# Designing a minibinder for a Methylobacteriaceae DUF4431 domain-containing protein

Target sequence: MRGRMARLWLALAVAVSSSAAMAGAAAAPCYRYTERLTFSGTLAIKTYPGPPNYESVAQGDRPETVLVLLLPKPVCIEANKADASGLDEAVSGVRAVQLAATRKQLGVSSGQKVRVSGTVFAAHTGHHHTPIVMSEVKAEEAR

Starting binder: MTIEKLIELLKYVMKKIFDKRDKEKQEKAIKNILEKLNTMPEEEQAEFLRQQAIKMAYSEGDEKERAKQLELIKELA

Folding the sequences together gives this model.
């Protein structure tokens, strides 16, 4: 049933996709976990409490030093309902993104304005110090 | 490679990245993945589990441990 309708609906879907593309140009900035995302911001090196309790270095937790991209404006990410784990929840007000990368890998310096791309996931362990974390990070040429 | 061994691999990876305070979140994620697994054709199940294990390994914050987990997933492919 859907296959036969798909040809007719594909023609209508192409027209709707054209309309959606124009509407997409006006859309709010909520991103999707299912896409490779690109963010611009200021690179920072941050140290957070790590294992075993992720609460206080002064009380014996190991420090964890991570690379964080500081965003100039807050962003939001829509929930990924196709995520089988259920971990990729909707998040909003995101101003910082932990990068699963090193400065050496990216060829960048702390305090530098950078443009990076990667795939993101929602924080779900103590190792994740920002609401979303970017993996498979690539530095993009600034324009 | 049997589905049972892939499930064991997934659980191992998730146990390494979740600490004791995240146990409820870990158990819920495993339950959700297994429920999804039960809805798919048998021939898709192994690759689905492999991809879930890869996704979980990428949430490991320690680069050395992440590389170890990804290597284990490759060996069981």

All structures here are computed, so every effect on binding is a prediction rather than a measurement.

## Asn32Met and Ile33Asn

For the Asn32Met/Ile33Asn variant, binding to the target probably deteriorates. Both changes lie in the binder's second helix, swapping polar and nonpolar character. Neither design docks convincingly, so contacts cannot explain the loss. The starting binder remains the incumbent, the best design so far.

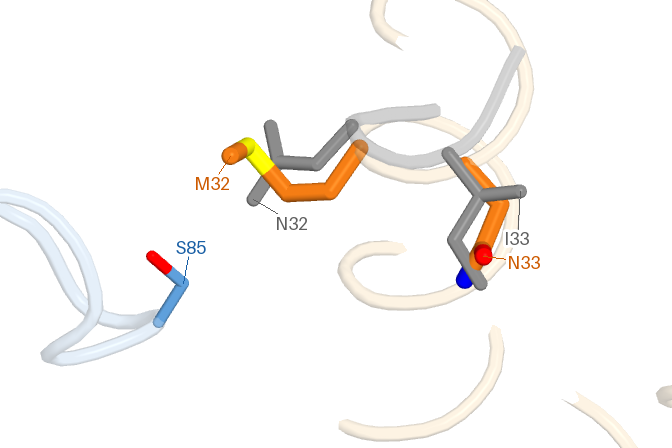
Asn32Met and Ile33Asn near target Ser85, the old binder overlaid on the new pose, with old side chains gray, new ones orange and target residues blue. In every panel, a dashed line is a polar contact in that particular model; the discussion ignores those that don't recur across predictions.

## Phe18Leu and Arg21His

Phe18Leu with Arg21His makes predicted binding weaker. The loop after the binder's first helix loses a phenyl ring and a dependable positive charge, but without a reliable pose, the cause is unclear.

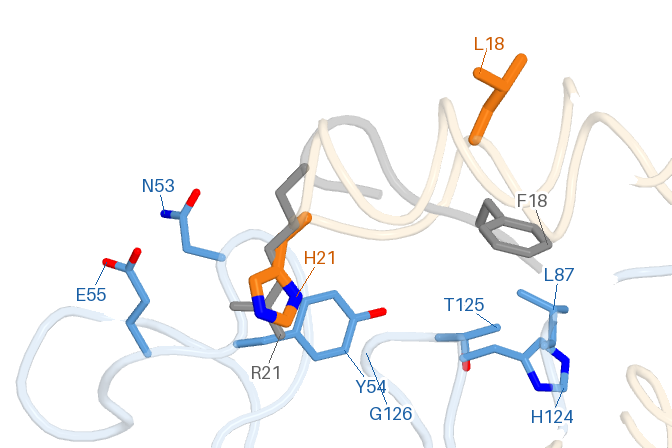
Phe18Leu and Arg21His near target Asn53, Tyr54, His124 and Thr125.

## Arg21Gln and Phe48Tyr

Carrying Arg21Gln and Phe48Tyr, the binder is expected to bind less readily. One change neutralizes a loop residue, and the other adds a hydroxyl in the third helix. Docking is still too uncertain to interpret.

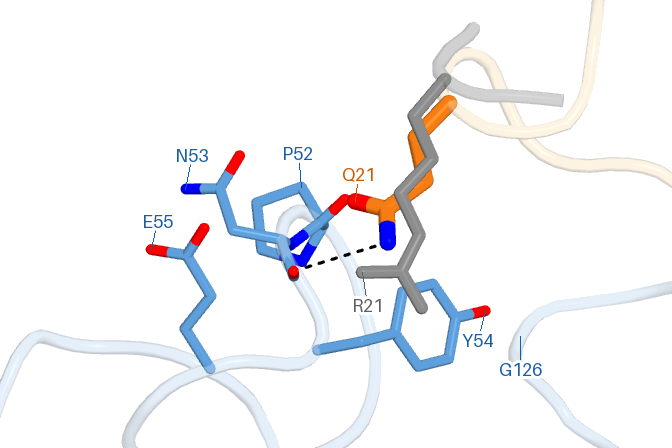
Arg21Gln near target Asn53, Tyr54 and Glu55.

## Phe18Ala

For the Phe18Ala variant, binding probably deteriorates. Trimming this loop side chain to a methyl group suggests that its bulk is useful, although no trustworthy pose shows why. The starting binder stays.

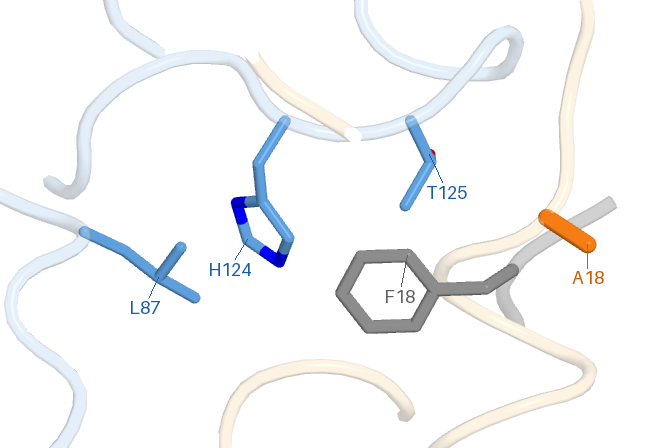
Phe18Ala near target Leu87, His124 and Thr125.

## Met56Phe

Met56Phe makes predicted binding stronger. The binder now adopts a well-defined pose, with the new ring in its third helix resting against the target's Ser85 and Leu87. A rigid, nonpolar ring plausibly fits this loop better than flexible methionine. This candidate becomes the incumbent.

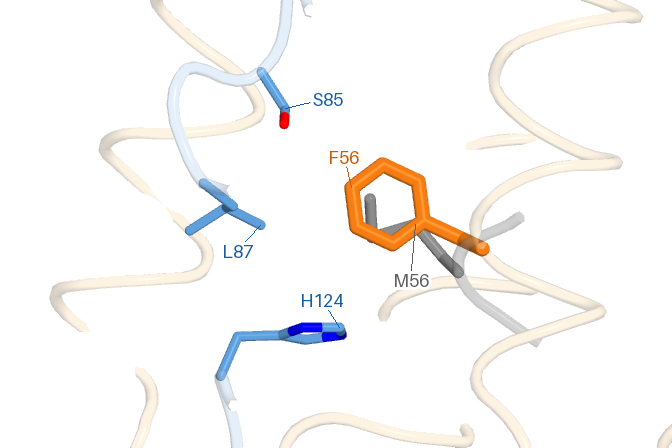
Met56Phe near target Ser85, Leu87 and His124.

## Asn32Phe and Lys55His

With Asn32Phe and Lys55His, the binder is expected to bind far less readily, and its pose becomes uncertain. In the incumbent, Asn32 touches the target's Ser85 and hydrogen-bonds to its backbone, while binder Lys55 forms salt bridges with the target's Asp83 and Asp88. Phenylalanine cannot make that hydrogen bond, and histidine is shorter than lysine and mostly neutral. Either could be responsible.

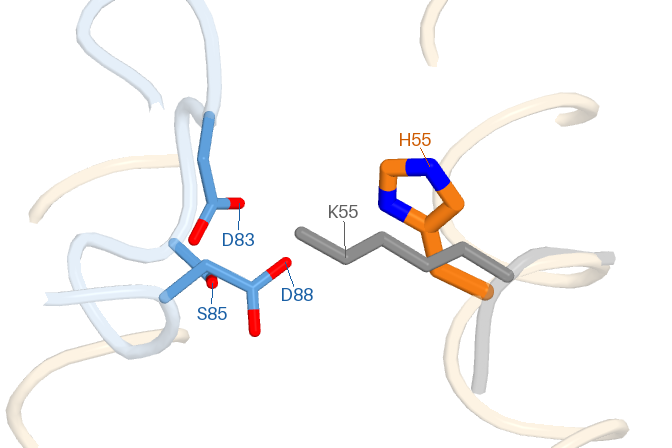
Lys55His near target Asp83, Ser85 and Asp88, with the variant overlaid on the earlier pose.

## Asp22Gly

For the Asp22Gly variant, binding probably deteriorates. The binder's loop aspartate sits against the target's Thr125, whereas glycine only grazes the target's His124. Removing the side chain likely costs contact and may loosen the loop.

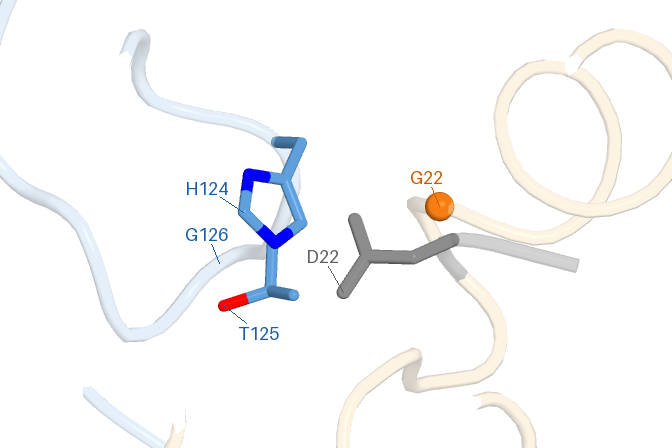
Asp22Gly near target His124, Thr125 and Gly126.

## Ile33Leu and Ser59Trp

Ile33Leu with Ser59Trp makes predicted binding much weaker, leaving no dependable pose. The incumbent's Ile33 lies against the target's Ala84 and Ser85. Its Ser59, in the third helix, touches the target's Phe121 and hydrogen-bonds to His124 and, through its own backbone, to His128. Tryptophan may overcrowd this polar site, though the subtler leucine change could also contribute.

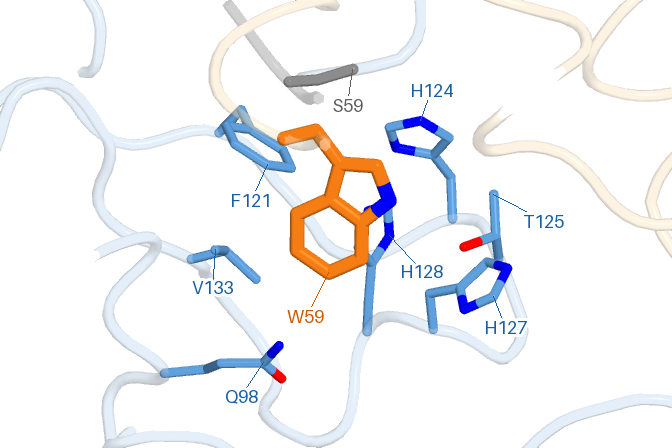
Ser59Trp near target Phe121, His124 and His128.

## Ile33Tyr and Lys36Arg

Given Ile33Tyr and Lys36Arg, the binder is expected to bind far less readily. Both original second-helix residues touch the target's Ala84, and the isoleucine also meets its Ser85. Convincing docking disappears, perhaps because this close approach cannot accommodate larger groups, but the two effects cannot be separated.

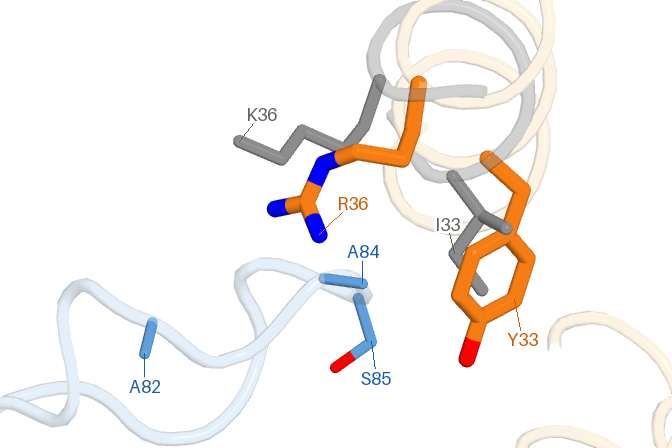
Ile33Tyr and Lys36Arg near target Ala82, Ala84 and Ser85.

## Phe56Tyr

For the Phe56Tyr variant, binding probably deteriorates sharply. One added hydroxyl, on the ring that meets the target's Ser85 and Leu87, is enough to leave the pose unresolved. It may clash or become buried without a hydrogen-bond partner. Since methionine also fares worse, the site seems to prefer a ring without a polar tip.

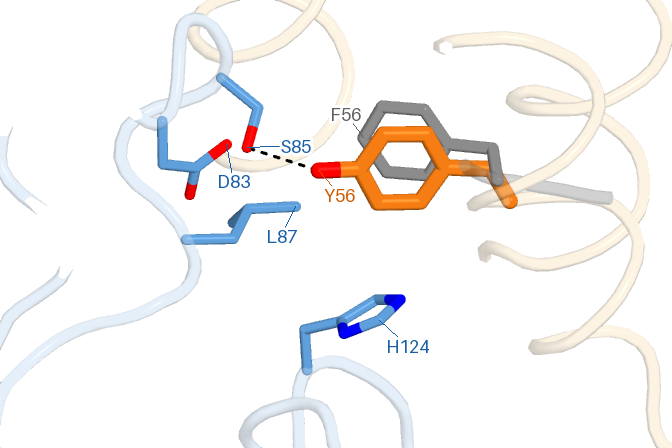
Phe56Tyr near target Asp83, Ser85, Leu87 and His124.

## Phe18Leu

Phe18Leu makes predicted binding weaker. Phenylalanine lies against the target's His124 and Thr125, but leucine keeps no lasting contact. Nearby, binder Asp19 gains contact with Thr125 but loses its hydrogen bond to the target's Tyr54, and binder Asp22 leaves Thr125. The ring may help position the whole loop.

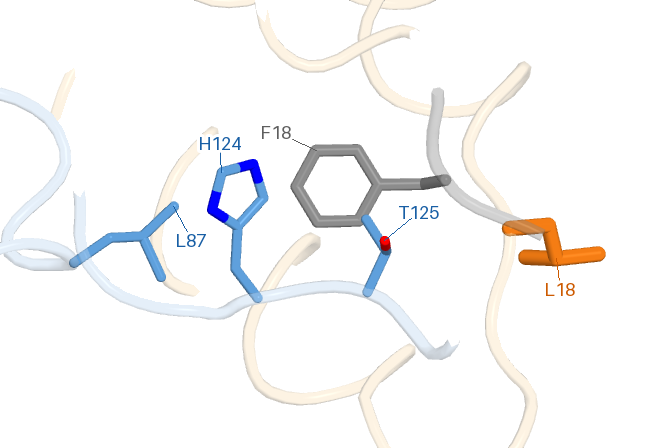
Phe18Leu near target Leu87, His124 and Thr125.

## Arg66Met

With Arg66Met, the binder is expected to bind less readily. This fourth-helix arginine only brushes the target's Ala100, and methionine makes no persistent contact. So faint an interaction hardly explains the loss, though the missing charge might matter.

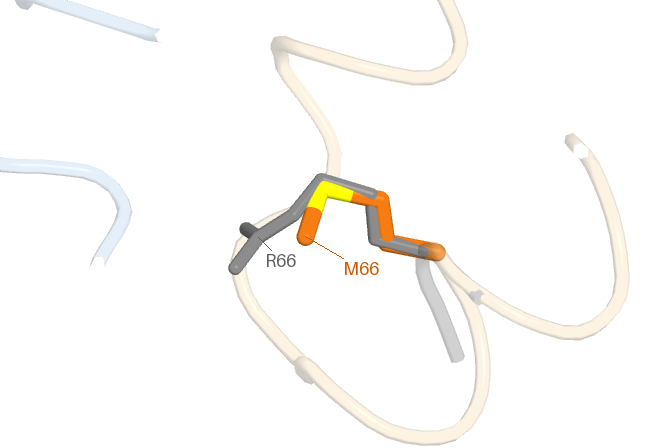
Arg66Met, with the old binder overlaid on the new pose and no target residue close enough to draw.

## Lys55Asn

For the Lys55Asn variant, binding probably deteriorates. Short, neutral asparagine gives up the salt bridges to the target's Asp83 and Asp88 and finds no replacement. This acidic pair appears to need a long, positive side chain, consistent with the earlier histidine candidate.

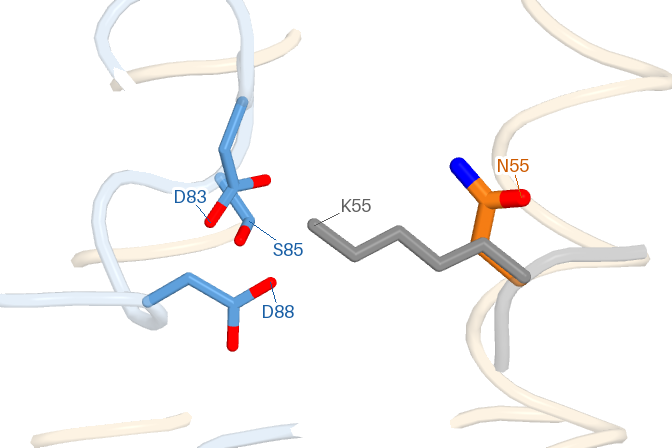
Lys55Asn near target Asp83, Ser85 and Asp88.

## Ile17Val and Gly61Thr

Ile17Val with Gly61Thr makes predicted binding much stronger. In the first helix, valine keeps isoleucine's light contact with the target's His124 and Thr125 but loses that with His127. In the loop after the third helix, threonine skims the target's Gln98, His127 and His128, where glycine had no stable contact.

Elsewhere, binder Phe18 leaves the target's Thr125, which gains hydrogen bonds from the binder's Asp19 backbone and Asp22. Binder Arg66 also hydrogen-bonds to the target's Ala100 backbone. The gain may reflect better seating overall, and neither change can be credited alone. Both join Phe56 in the new incumbent.

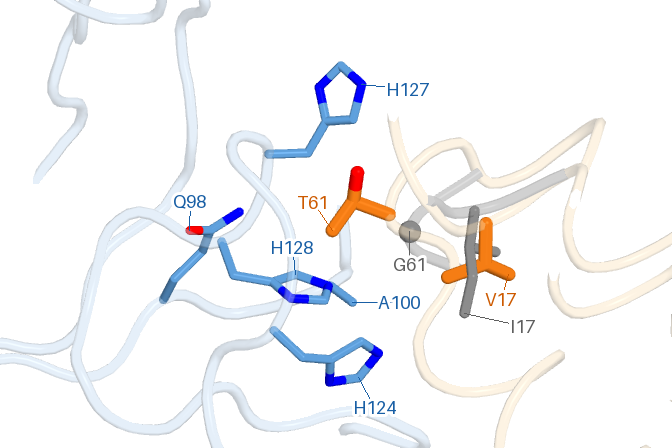
Ile17Val and Gly61Thr near target Gln98, His124, His127 and His128.

## Phe18Ala and Tyr58Asn

Bearing Phe18Ala and Tyr58Asn, the binder is expected to bind less readily. In the third helix, asparagine preserves tyrosine's backbone hydrogen bond to the target's Ser135 and its contact with Glu136. Alanine, however, loses the ring's contact with the target's His124. Binder Asp19 and Asp22 also lose their hydrogen bonds to the target's Thr125, and binder Arg21 stops packing against the target's Asn53, making the loop the likelier culprit.

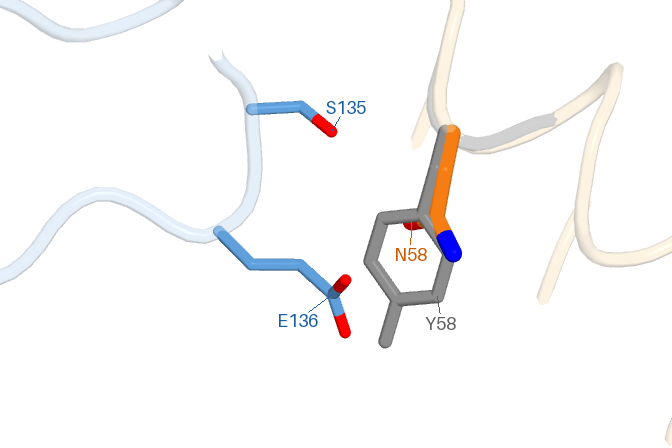
Tyr58Asn near target Ser135 and Glu136.

## Phe18Ala on the Val17/Phe56/Thr61 binder

For Phe18Ala alone, binding probably deteriorates. Contact with the target's His124 gives way to a glancing touch on its Tyr54, and binder Asp19 loses its hold on both Tyr54 and Thr125. As with leucine, removing the ring seems to unsettle neighboring residues.

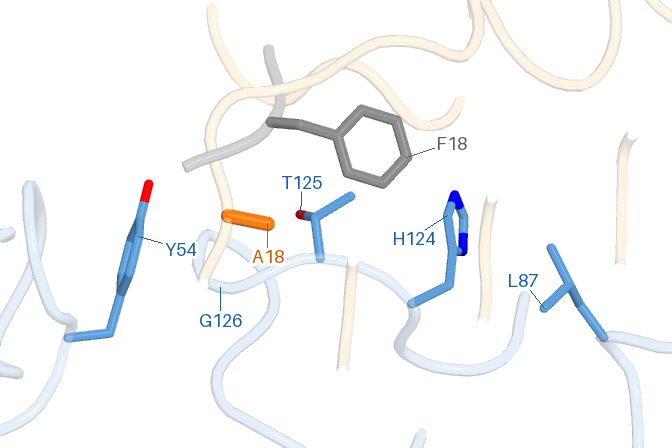
Phe18Ala near target Tyr54, His124 and Thr125.

## Tyr58Asn

Tyr58Asn leaves predicted binding about the same. Contacts with the target's Ser135 and Glu136 persist, and binder Arg66 gains packing against the target's Ala100. A backbone hydrogen bond needs no particular side chain, which may explain the tolerance. This also points to Phe18Ala as the liability in their earlier pairing. The incumbent keeps Tyr58.

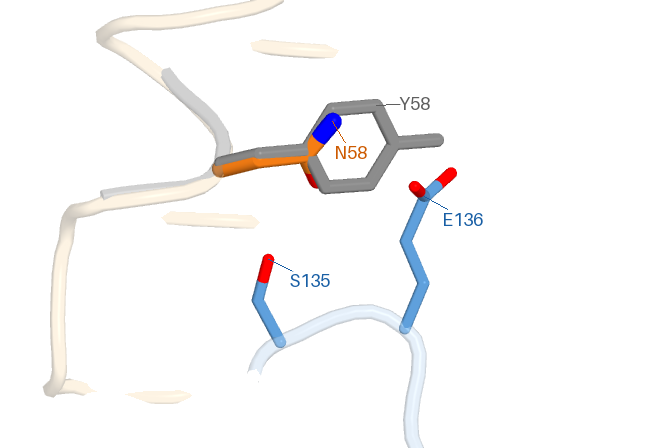
Tyr58Asn near target Ser135 and Glu136.

## Glu24Pro

With Glu24Pro, the binder is expected to bind much as before. Neither residue maintains contact with the target, and the position lies near the start of the second helix, where proline is often tolerated. The change is not carried forward.

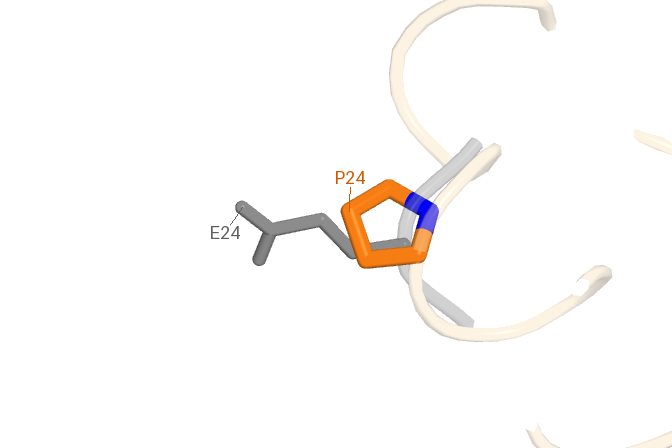
Glu24Pro, with no target residue close enough to draw.

## Phe18Ala and Arg21Pro

For the Phe18Ala/Arg21Pro variant, binding probably deteriorates sharply. Alanine trades the target's His124 for a faint touch on Thr125. Proline forfeits arginine's hydrogen bond to the target's Asn53 and its packing against Asn53 and Tyr54. Binder Lys20 picks up Tyr54, but binder Asp19 stops packing there, and both Asp19 and Asp22 lose their bonds to Thr125. The decline exceeds that of Phe18Ala alone, suggesting added harm from removing arginine or constraining the loop.

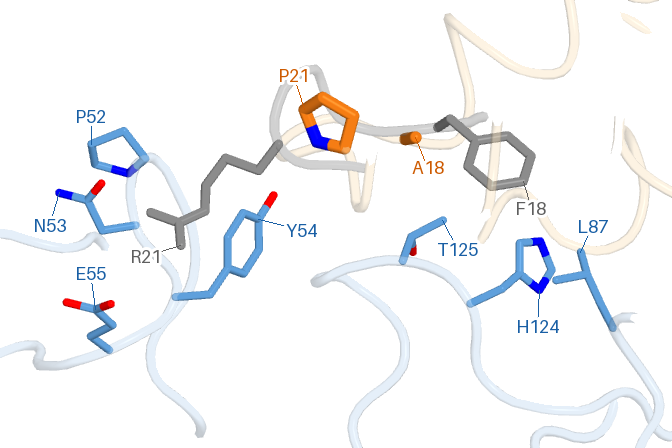
Phe18Ala and Arg21Pro near target Asn53, Tyr54, His124 and Thr125.

## The final design

The best design carries Ile17Val, Met56Phe and Gly61Thr. It has a confidently modeled interface and is predicted to bind much better than the starting binder.

Final sequence: MTIEKLIELLKYVMKKVFDKRDKEKQEKAIKNILEKLNTMPEEEQAEFLRQQAIKFAYSETDEKERAKQLELIKELA

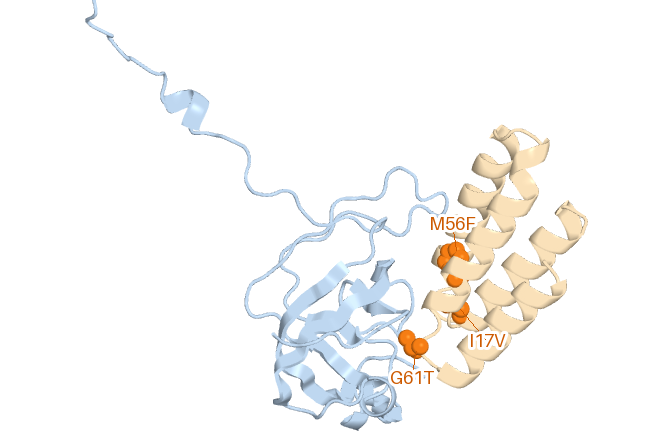
The final complex, with the target pale blue, the binder pale orange and the changed side chains as orange spheres.

## What this target wants from a binder

Along the target's Asp83–Asp88 loop, the predictions favor phenylalanine at binder position 56, against Ser85 and Leu87, and a long, positive lysine at 55, bridging both aspartates. Binder Asn32, Ile33 and Lys36 line Ala84 and Ser85, though they are only changed in pairs.

Around the target's His124 and Thr125, they favor an aromatic ring at binder position 18 and hydrogen bonds from binder Asp19, Asp22 and the small Ser59. Binder Arg21 reaches the target's Asn53 and Tyr54, and binder Arg66 the backbone of its Ala100. Binder Val17 and Thr61 are favored as a pair, while positions 24 and 58 tolerate the changes tried.

The predictions argue against a hydroxyl on the binder's ring at 56, smaller residues at 18 or 22, and losing the charge at 55 or 66. More tentatively, they discourage bulky groups at 32, 33 and 59, and proline at 21.